Designing a minibinder for D,D-heptose 1,7-bisphosphate phosphatase

The target was D,D-heptose 1,7-bisphosphate phosphatase from Bacteroidota.

Target sequence: MSNLPVIDKNWTLFLDRDGVINVEKKEEYILNWDEFQFLPGVLEALHMLNAAFGKIVIVTNQKCIGKGLLTVAGLNTIHNNMLNIIEENGGRINKIYFCPDLADDSPNRKPQPGMAFQAKNDFPDINFSKSIMIGNKLSDMAFAKNACMYSIFVATTNPETPFPHPLIDARFNDLIDAAKALTKA

Starting binder sequence: DDDDDDDDDDDDDDKEKAKERLEQHLQFLFLLMEFFEELLKEYQEVDDDDDDEESEEEKARIEERMERVLDIMFQAIEKIMKLAAKIAQ

The structures here were modeled rather than measured, so every effect on binding is a prediction.

The first candidate carried R21K, L31Y and E38N in the binder's first helix and Q75N in its second. Arg21 and Glu38 had formed salt bridges with the target's Asp105 and Lys120, Leu31 had rested on its Phe117 and Asn121, and Gln75 had grazed its Gln112. Predicted affinity was about unchanged, and the starting design remained the running best. Tyr31 stayed on Phe117 and hydrogen-bonded to Asn121, while both salt bridges vanished, suggesting that neither was essential.

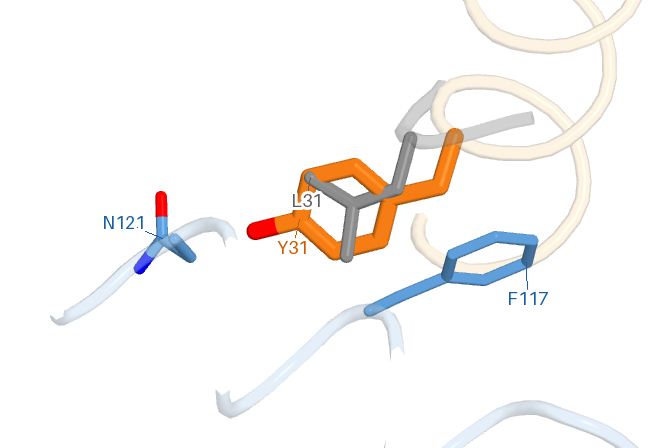
L31Y beside the target's Phe117 and Asn121, with the old side chain gray, the new one orange and target residues blue. These views use one predicted model apiece and draw its polar contacts as dashes; the description keeps to bonds found in a majority of the models.

Next came L31H, F35V, E38Y and I72L. Besides changing Leu31 and Glu38, these replaced Phe35, which lay against the target's Phe117, Phe128 and Cys148, and Ile72, which touched its Asn146. Computed binding went down sharply. The binder could not be placed reliably, though lost hydrophobic coverage of Phe117 may have contributed.

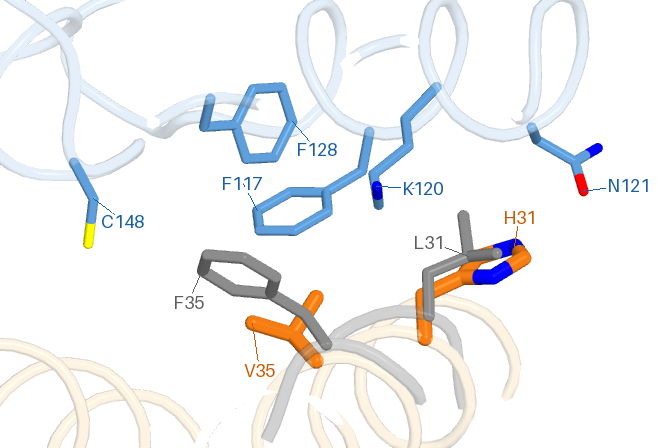
F35V and L31H, overlaid on the earlier pose, near the target's Phe117, Asn121 and Phe128.

Another candidate combined Q24Y, L31V, L32H and R65E. Gln24 had contacted the target's Asp101 and Pro107, both leucines its Phe117, and Arg65 its Ser129 and Cys148. The set was predicted to impair binding greatly. The binder docked differently, with Tyr24 reaching Phe117 and His32 moving to Cys148. Losing both leucines may have undone the original fit.

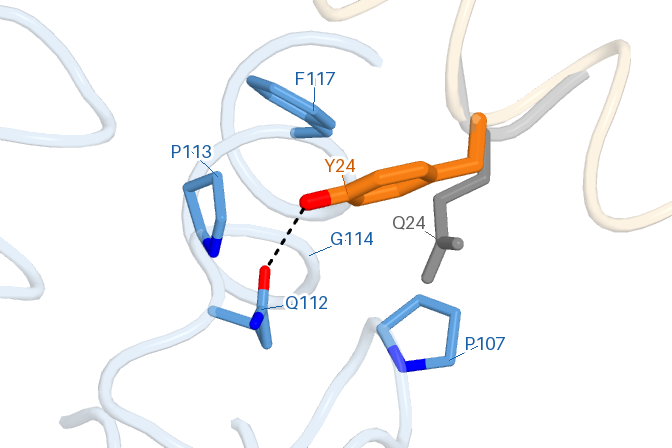
Q24Y near the target's Pro107, Gln112 and Phe117, with the old binder overlaid on the new pose.

R21Y, L31I, L32F and E38Y then altered the binder's two salt-bridging residues and the same leucines on the target's Phe117. Predicted affinity was far lower. No dependable pose emerged, so crowding by three new aromatic rings was only a guess at the cause.

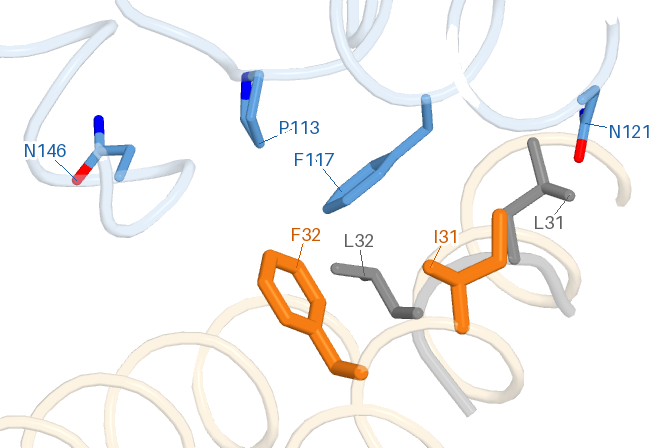
L31I and L32F near the target's Pro113, Phe117 and Asn121.

The following candidate made E20Y, L31Y and I72H. Glu20 had no lasting target contact, Leu31 lay on the target's Phe117 and Asn121, and Ile72 met its Asn146. These were predicted to improve binding, and all three entered the running best. Tyr20 leaned on and hydrogen-bonded to Asp101, Tyr31 kept the leucine's partners, and His72 touched Pro113 and hydrogen-bonded to the Asn146 backbone. Rings with polar groups plausibly suited these partly polar surfaces, although no single mutation could be credited.

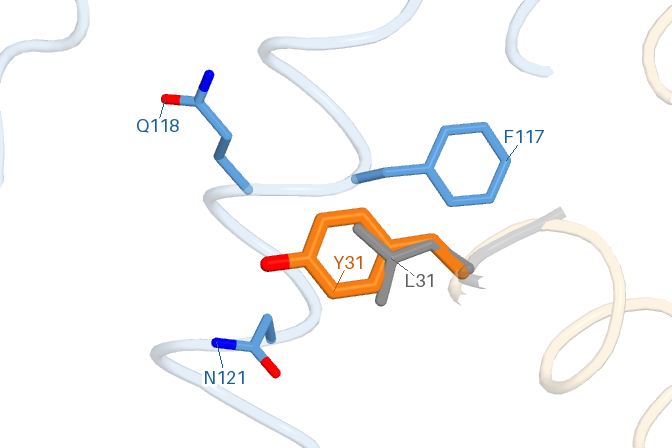
L31Y against the target's Phe117, Gln118 and Asn121.

D4N, D10E, Y20M and Q24G changed two binder aspartates that made no stable contact, along with Tyr20 on the target's Asp101 and Gln24 on its Pro107. Computed binding went down. The pose shifted, Met20 found no partner, and Gly24 only brushed Pro107. The missing hydrogen bond and packing were the likeliest causes.

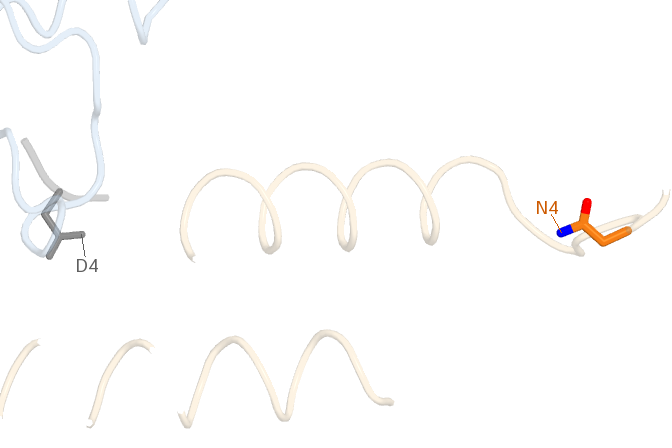
D4N, with no target residue near enough to draw.

Then came D3Y, F28K and E38G. Asp3 had no regular partner, Phe28 nestled among the target's Pro107, Pro113, Gly114 and Phe117, and Glu38 paired with its Lys120. The combination was predicted to be very harmful and gave no trustworthy pose. Putting a charge into the nonpolar site of Phe28 was probably costly.

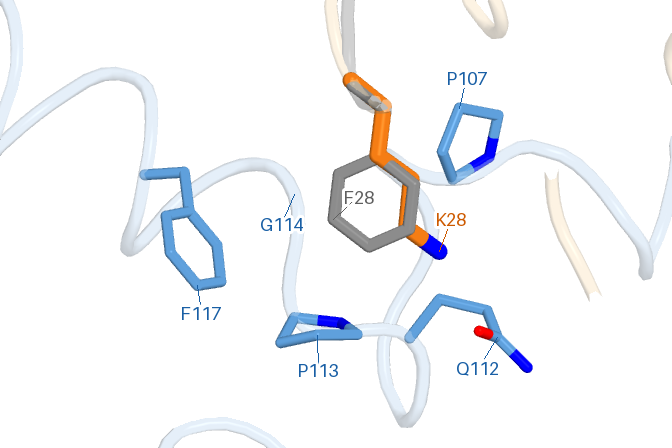
F28K, overlaid on the earlier pose, among the target's Pro107, Pro113, Gly114 and Phe117.

The next mutations were D3E, F35I, R65E and R68L. Asp3 was free, Phe35 touched the target's Phe117 and Phe128, Arg65 its Ser129 and Cys148, and Arg68 its Lys145 and Asn146. Together they were predicted to be harmless but no help, and were not kept. In a shifted pose, Glu65 took over the Lys120 salt bridge from Glu38, while Leu68 covered Phe117, Phe128 and Cys148. That may have compensated for the smaller Ile35 leaving Phe128.

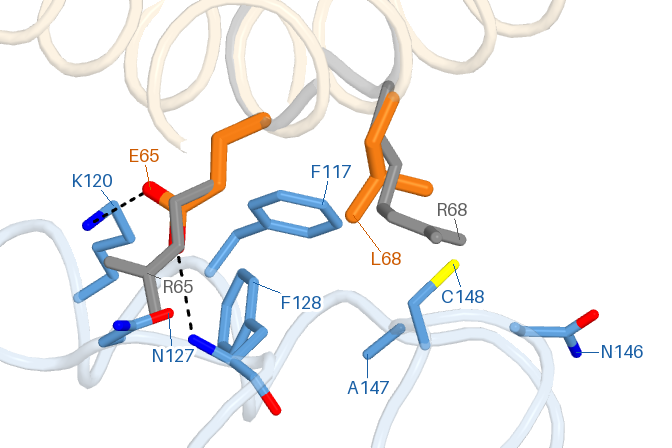
R68L and R65E near the target's Lys120, Phe128 and Cys148, with the old binder overlaid on the new pose.

R21Q, H25F, R65D and R68I followed. Arg21 had paired with the target's Asp105 and His25 had lain on its Pro107, while Arg65 and Arg68 had met its Cys148 and Lys145, among other neighbors. Predicted affinity was higher, and this candidate became the running best, with all four carried forward. Gln21 gave up the salt bridge, Phe25 sat on Pro107, Asp65 touched Cys148, and Ile68 packed against Asn146 and Cys148. More hydrophobic packing and less positive charge near the target's lysines may both have helped.

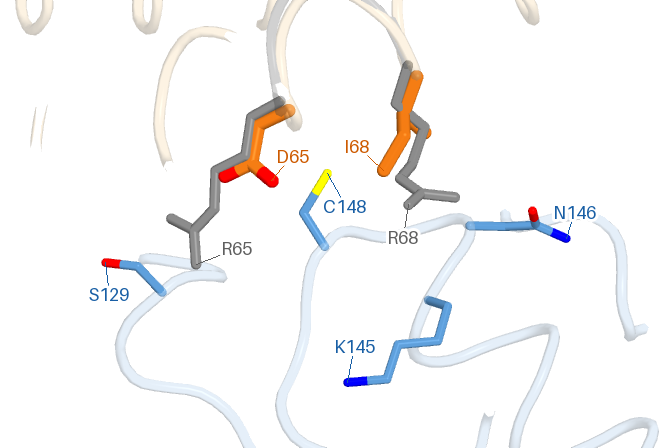
R68I and R65D beside the target's Lys145, Asn146 and Cys148.

In D5Q, Q27T and K79R, only the binder's Lys79 had a steady partner, by now forming a salt bridge with the target's Asp105. Computed binding held level, and the running best stood. Arg79 made the same bridge, so either positive side chain appeared to serve.

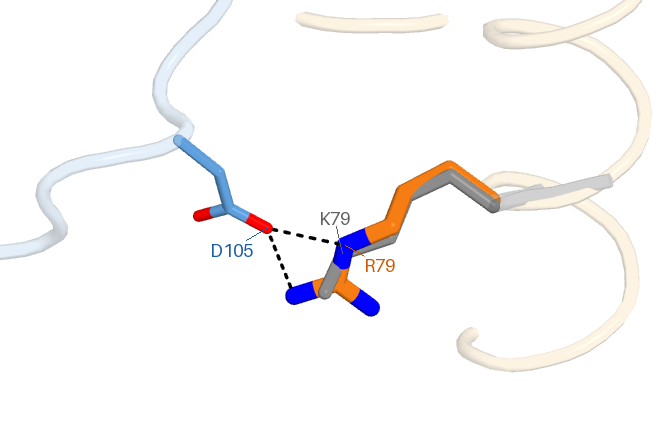
K79R with the target's Asp105.

Q24R, F28W and L32F came next. Gln24 had touched the target's Pro107 and hydrogen-bonded to its Asn108, Phe28 had filled the site between its prolines and Phe117, and Leu32 had adjoined Phe117. Predicted affinity was much lower, with no credible docking. All three replacements were larger and may have overfilled a snug region.

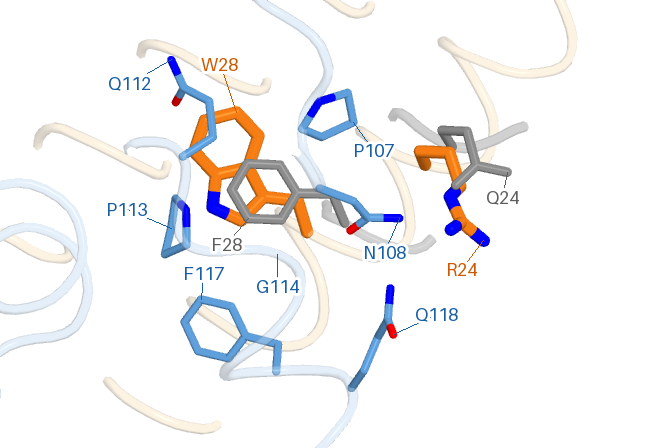
F28W and Q24R near the target's Pro107, Asn108, Pro113 and Phe117.

Another candidate introduced Y31W, F35M, I68D and K79Y. Tyr31 and Phe35 had flanked the target's Phe117, Ile68 had met its Asn146 and Cys148, and Lys79 its Asp105. These were predicted to impair binding severely. The pose was uncertain and the cause unresolved, though an aspartate would have been a poor substitute for the nonpolar Ile68.

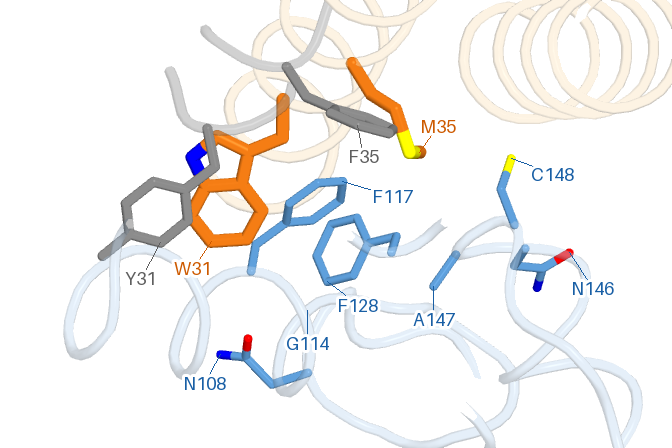
Y31W and F35M near the target's Phe117, Phe128 and Cys148.

Y20R, F28R, F35I and R61P replaced three binder rings, which had covered the target's Asp101, Pro113 and Phe128 among others, plus the unengaged Arg61. Computed binding went down steeply, and no convincing pose was found. A charge at position 28 was again suspect, and proline may also have disrupted the second helix.

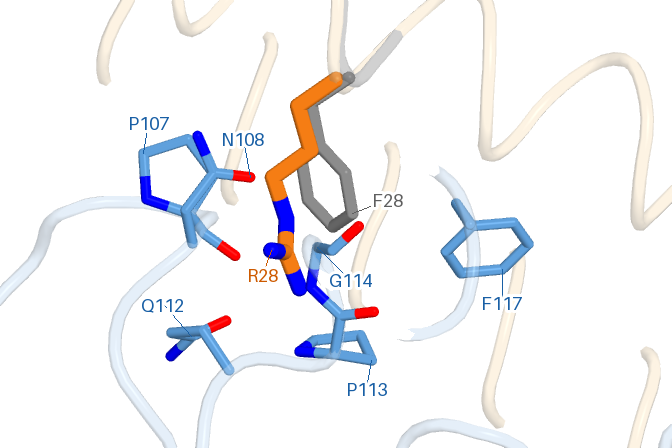
F28R, overlaid on the earlier pose, near the target's Pro107, Pro113 and Phe117.

With F35I, E38R and D65Q, the residues exchanged had touched the target's Phe117 and Phe128, its Lys120, and its Cys148, respectively. The trio was predicted to be strongly harmful. Arg38 turned to Asn121, and the binder slid, pulling Phe28 off Pro113 and Tyr31 off Phe117. Repulsion from Lys120 was a possible cause, and Ile35 lacked the Leu68 and Glu65 that had accompanied it when it was tolerated.

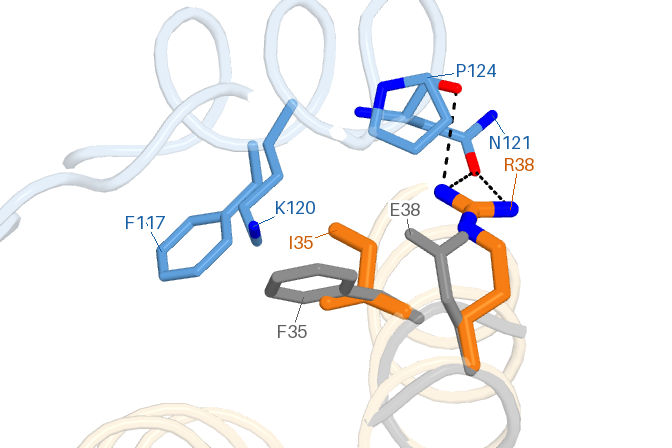
F35I and E38R near the target's Phe117, Lys120 and Asn121, with the old binder overlaid on the new pose.

D10T, K19Q, L32V and L70S changed three binder residues without steady target contacts, and Leu32 on the target's Phe117. Predicted affinity was much the same, so none was adopted. Val32 still reached Phe117, suggesting that a smaller aliphatic side chain sufficed.

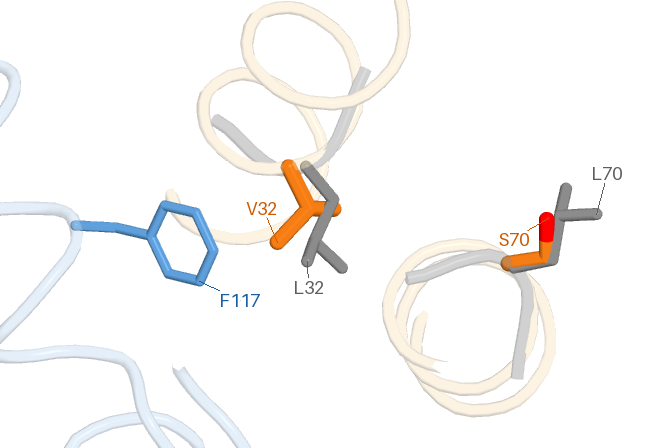
L32V and L70S, shown with the target's Phe117.

A further candidate carried Q24L, F25Q, F35V and E38K. Gln24 and Phe25 had shared the target's Pro107, Phe35 had met its Phe117 and Phe128, and Glu38 its Lys120. Computed binding went far down. In the displaced pose, Leu24 lacked the hydrogen bond to Asn108, Gln25 and Val35 made only glancing contact, and Lys38 turned to Asn121. Thinner packing and a reversed charge probably acted together.

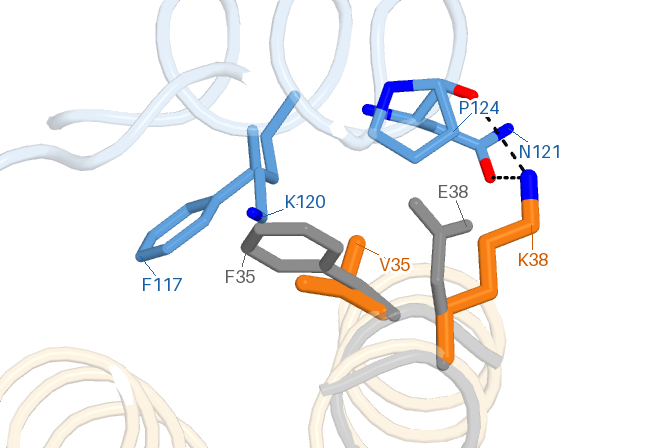
F35V and E38K near the target's Phe117, Lys120 and Asn121, with the old binder overlaid on the new pose.

Y20G, Y31G and E38D removed the tyrosines on the target's Asp101 and Phe117 and shortened the partner of its Lys120. This was predicted to impair binding. Asp38 preserved the salt bridge, but Gly20 lost contact and Gly31 scarcely reached Phe117. The missing rings, and glycine's tendency to loosen helices, offered the likelier explanation.

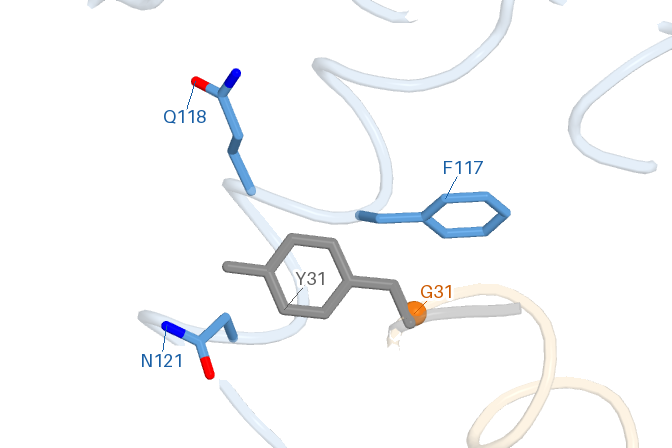
Y31G beside the target's Phe117, Gln118 and Asn121.

The best design overall therefore combined E20Y, L31Y and I72H with R21Q, H25F, R65D and R68I. Its interface was modeled with confidence, and its predicted affinity was higher than that of the start.

Final binder sequence: DDDDDDDDDDDDDDKEKAKYQLEQFLQFLFYLMEFFEELLKEYQEVDDDDDDEESEEEKARIEEDMEIVLDHMFQAIEKIMKLAAKIAQ

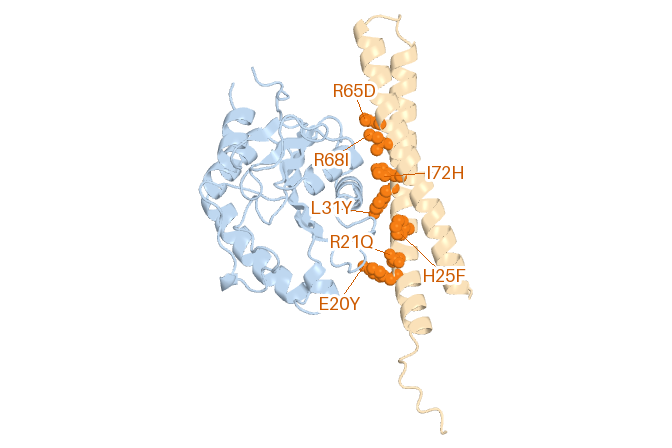
The final complex, with the target pale blue, the binder pale orange and side chains that differ from the start as orange spheres.

For this target, the predictions favored hydrophobic coverage of Pro107, Pro113, Phe117 and Phe128, supplied by the binder's Phe25, Phe28, Tyr31, Phe35 and a leucine or valine at 32. On the second helix they favored an aliphatic residue at 68 and an acid at 65, near the target's Cys148. Around that core, the binder's Tyr20, Gln24 and His72 hydrogen-bonded to the target's Asp101, Asn108 and Asn146, an acid at 38 suited its Lys120, and lysine or arginine at 79 suited its Asp105. Since mutations always came in groups, each preference remained an inference. The predictions argued against charge or extra bulk at 28, rings at 32, positive charge at 38, and giving up the side chains at 20, 24 or 31. Shrinking Phe35 was tolerated only when other residues took over its contact with the target's Phe128.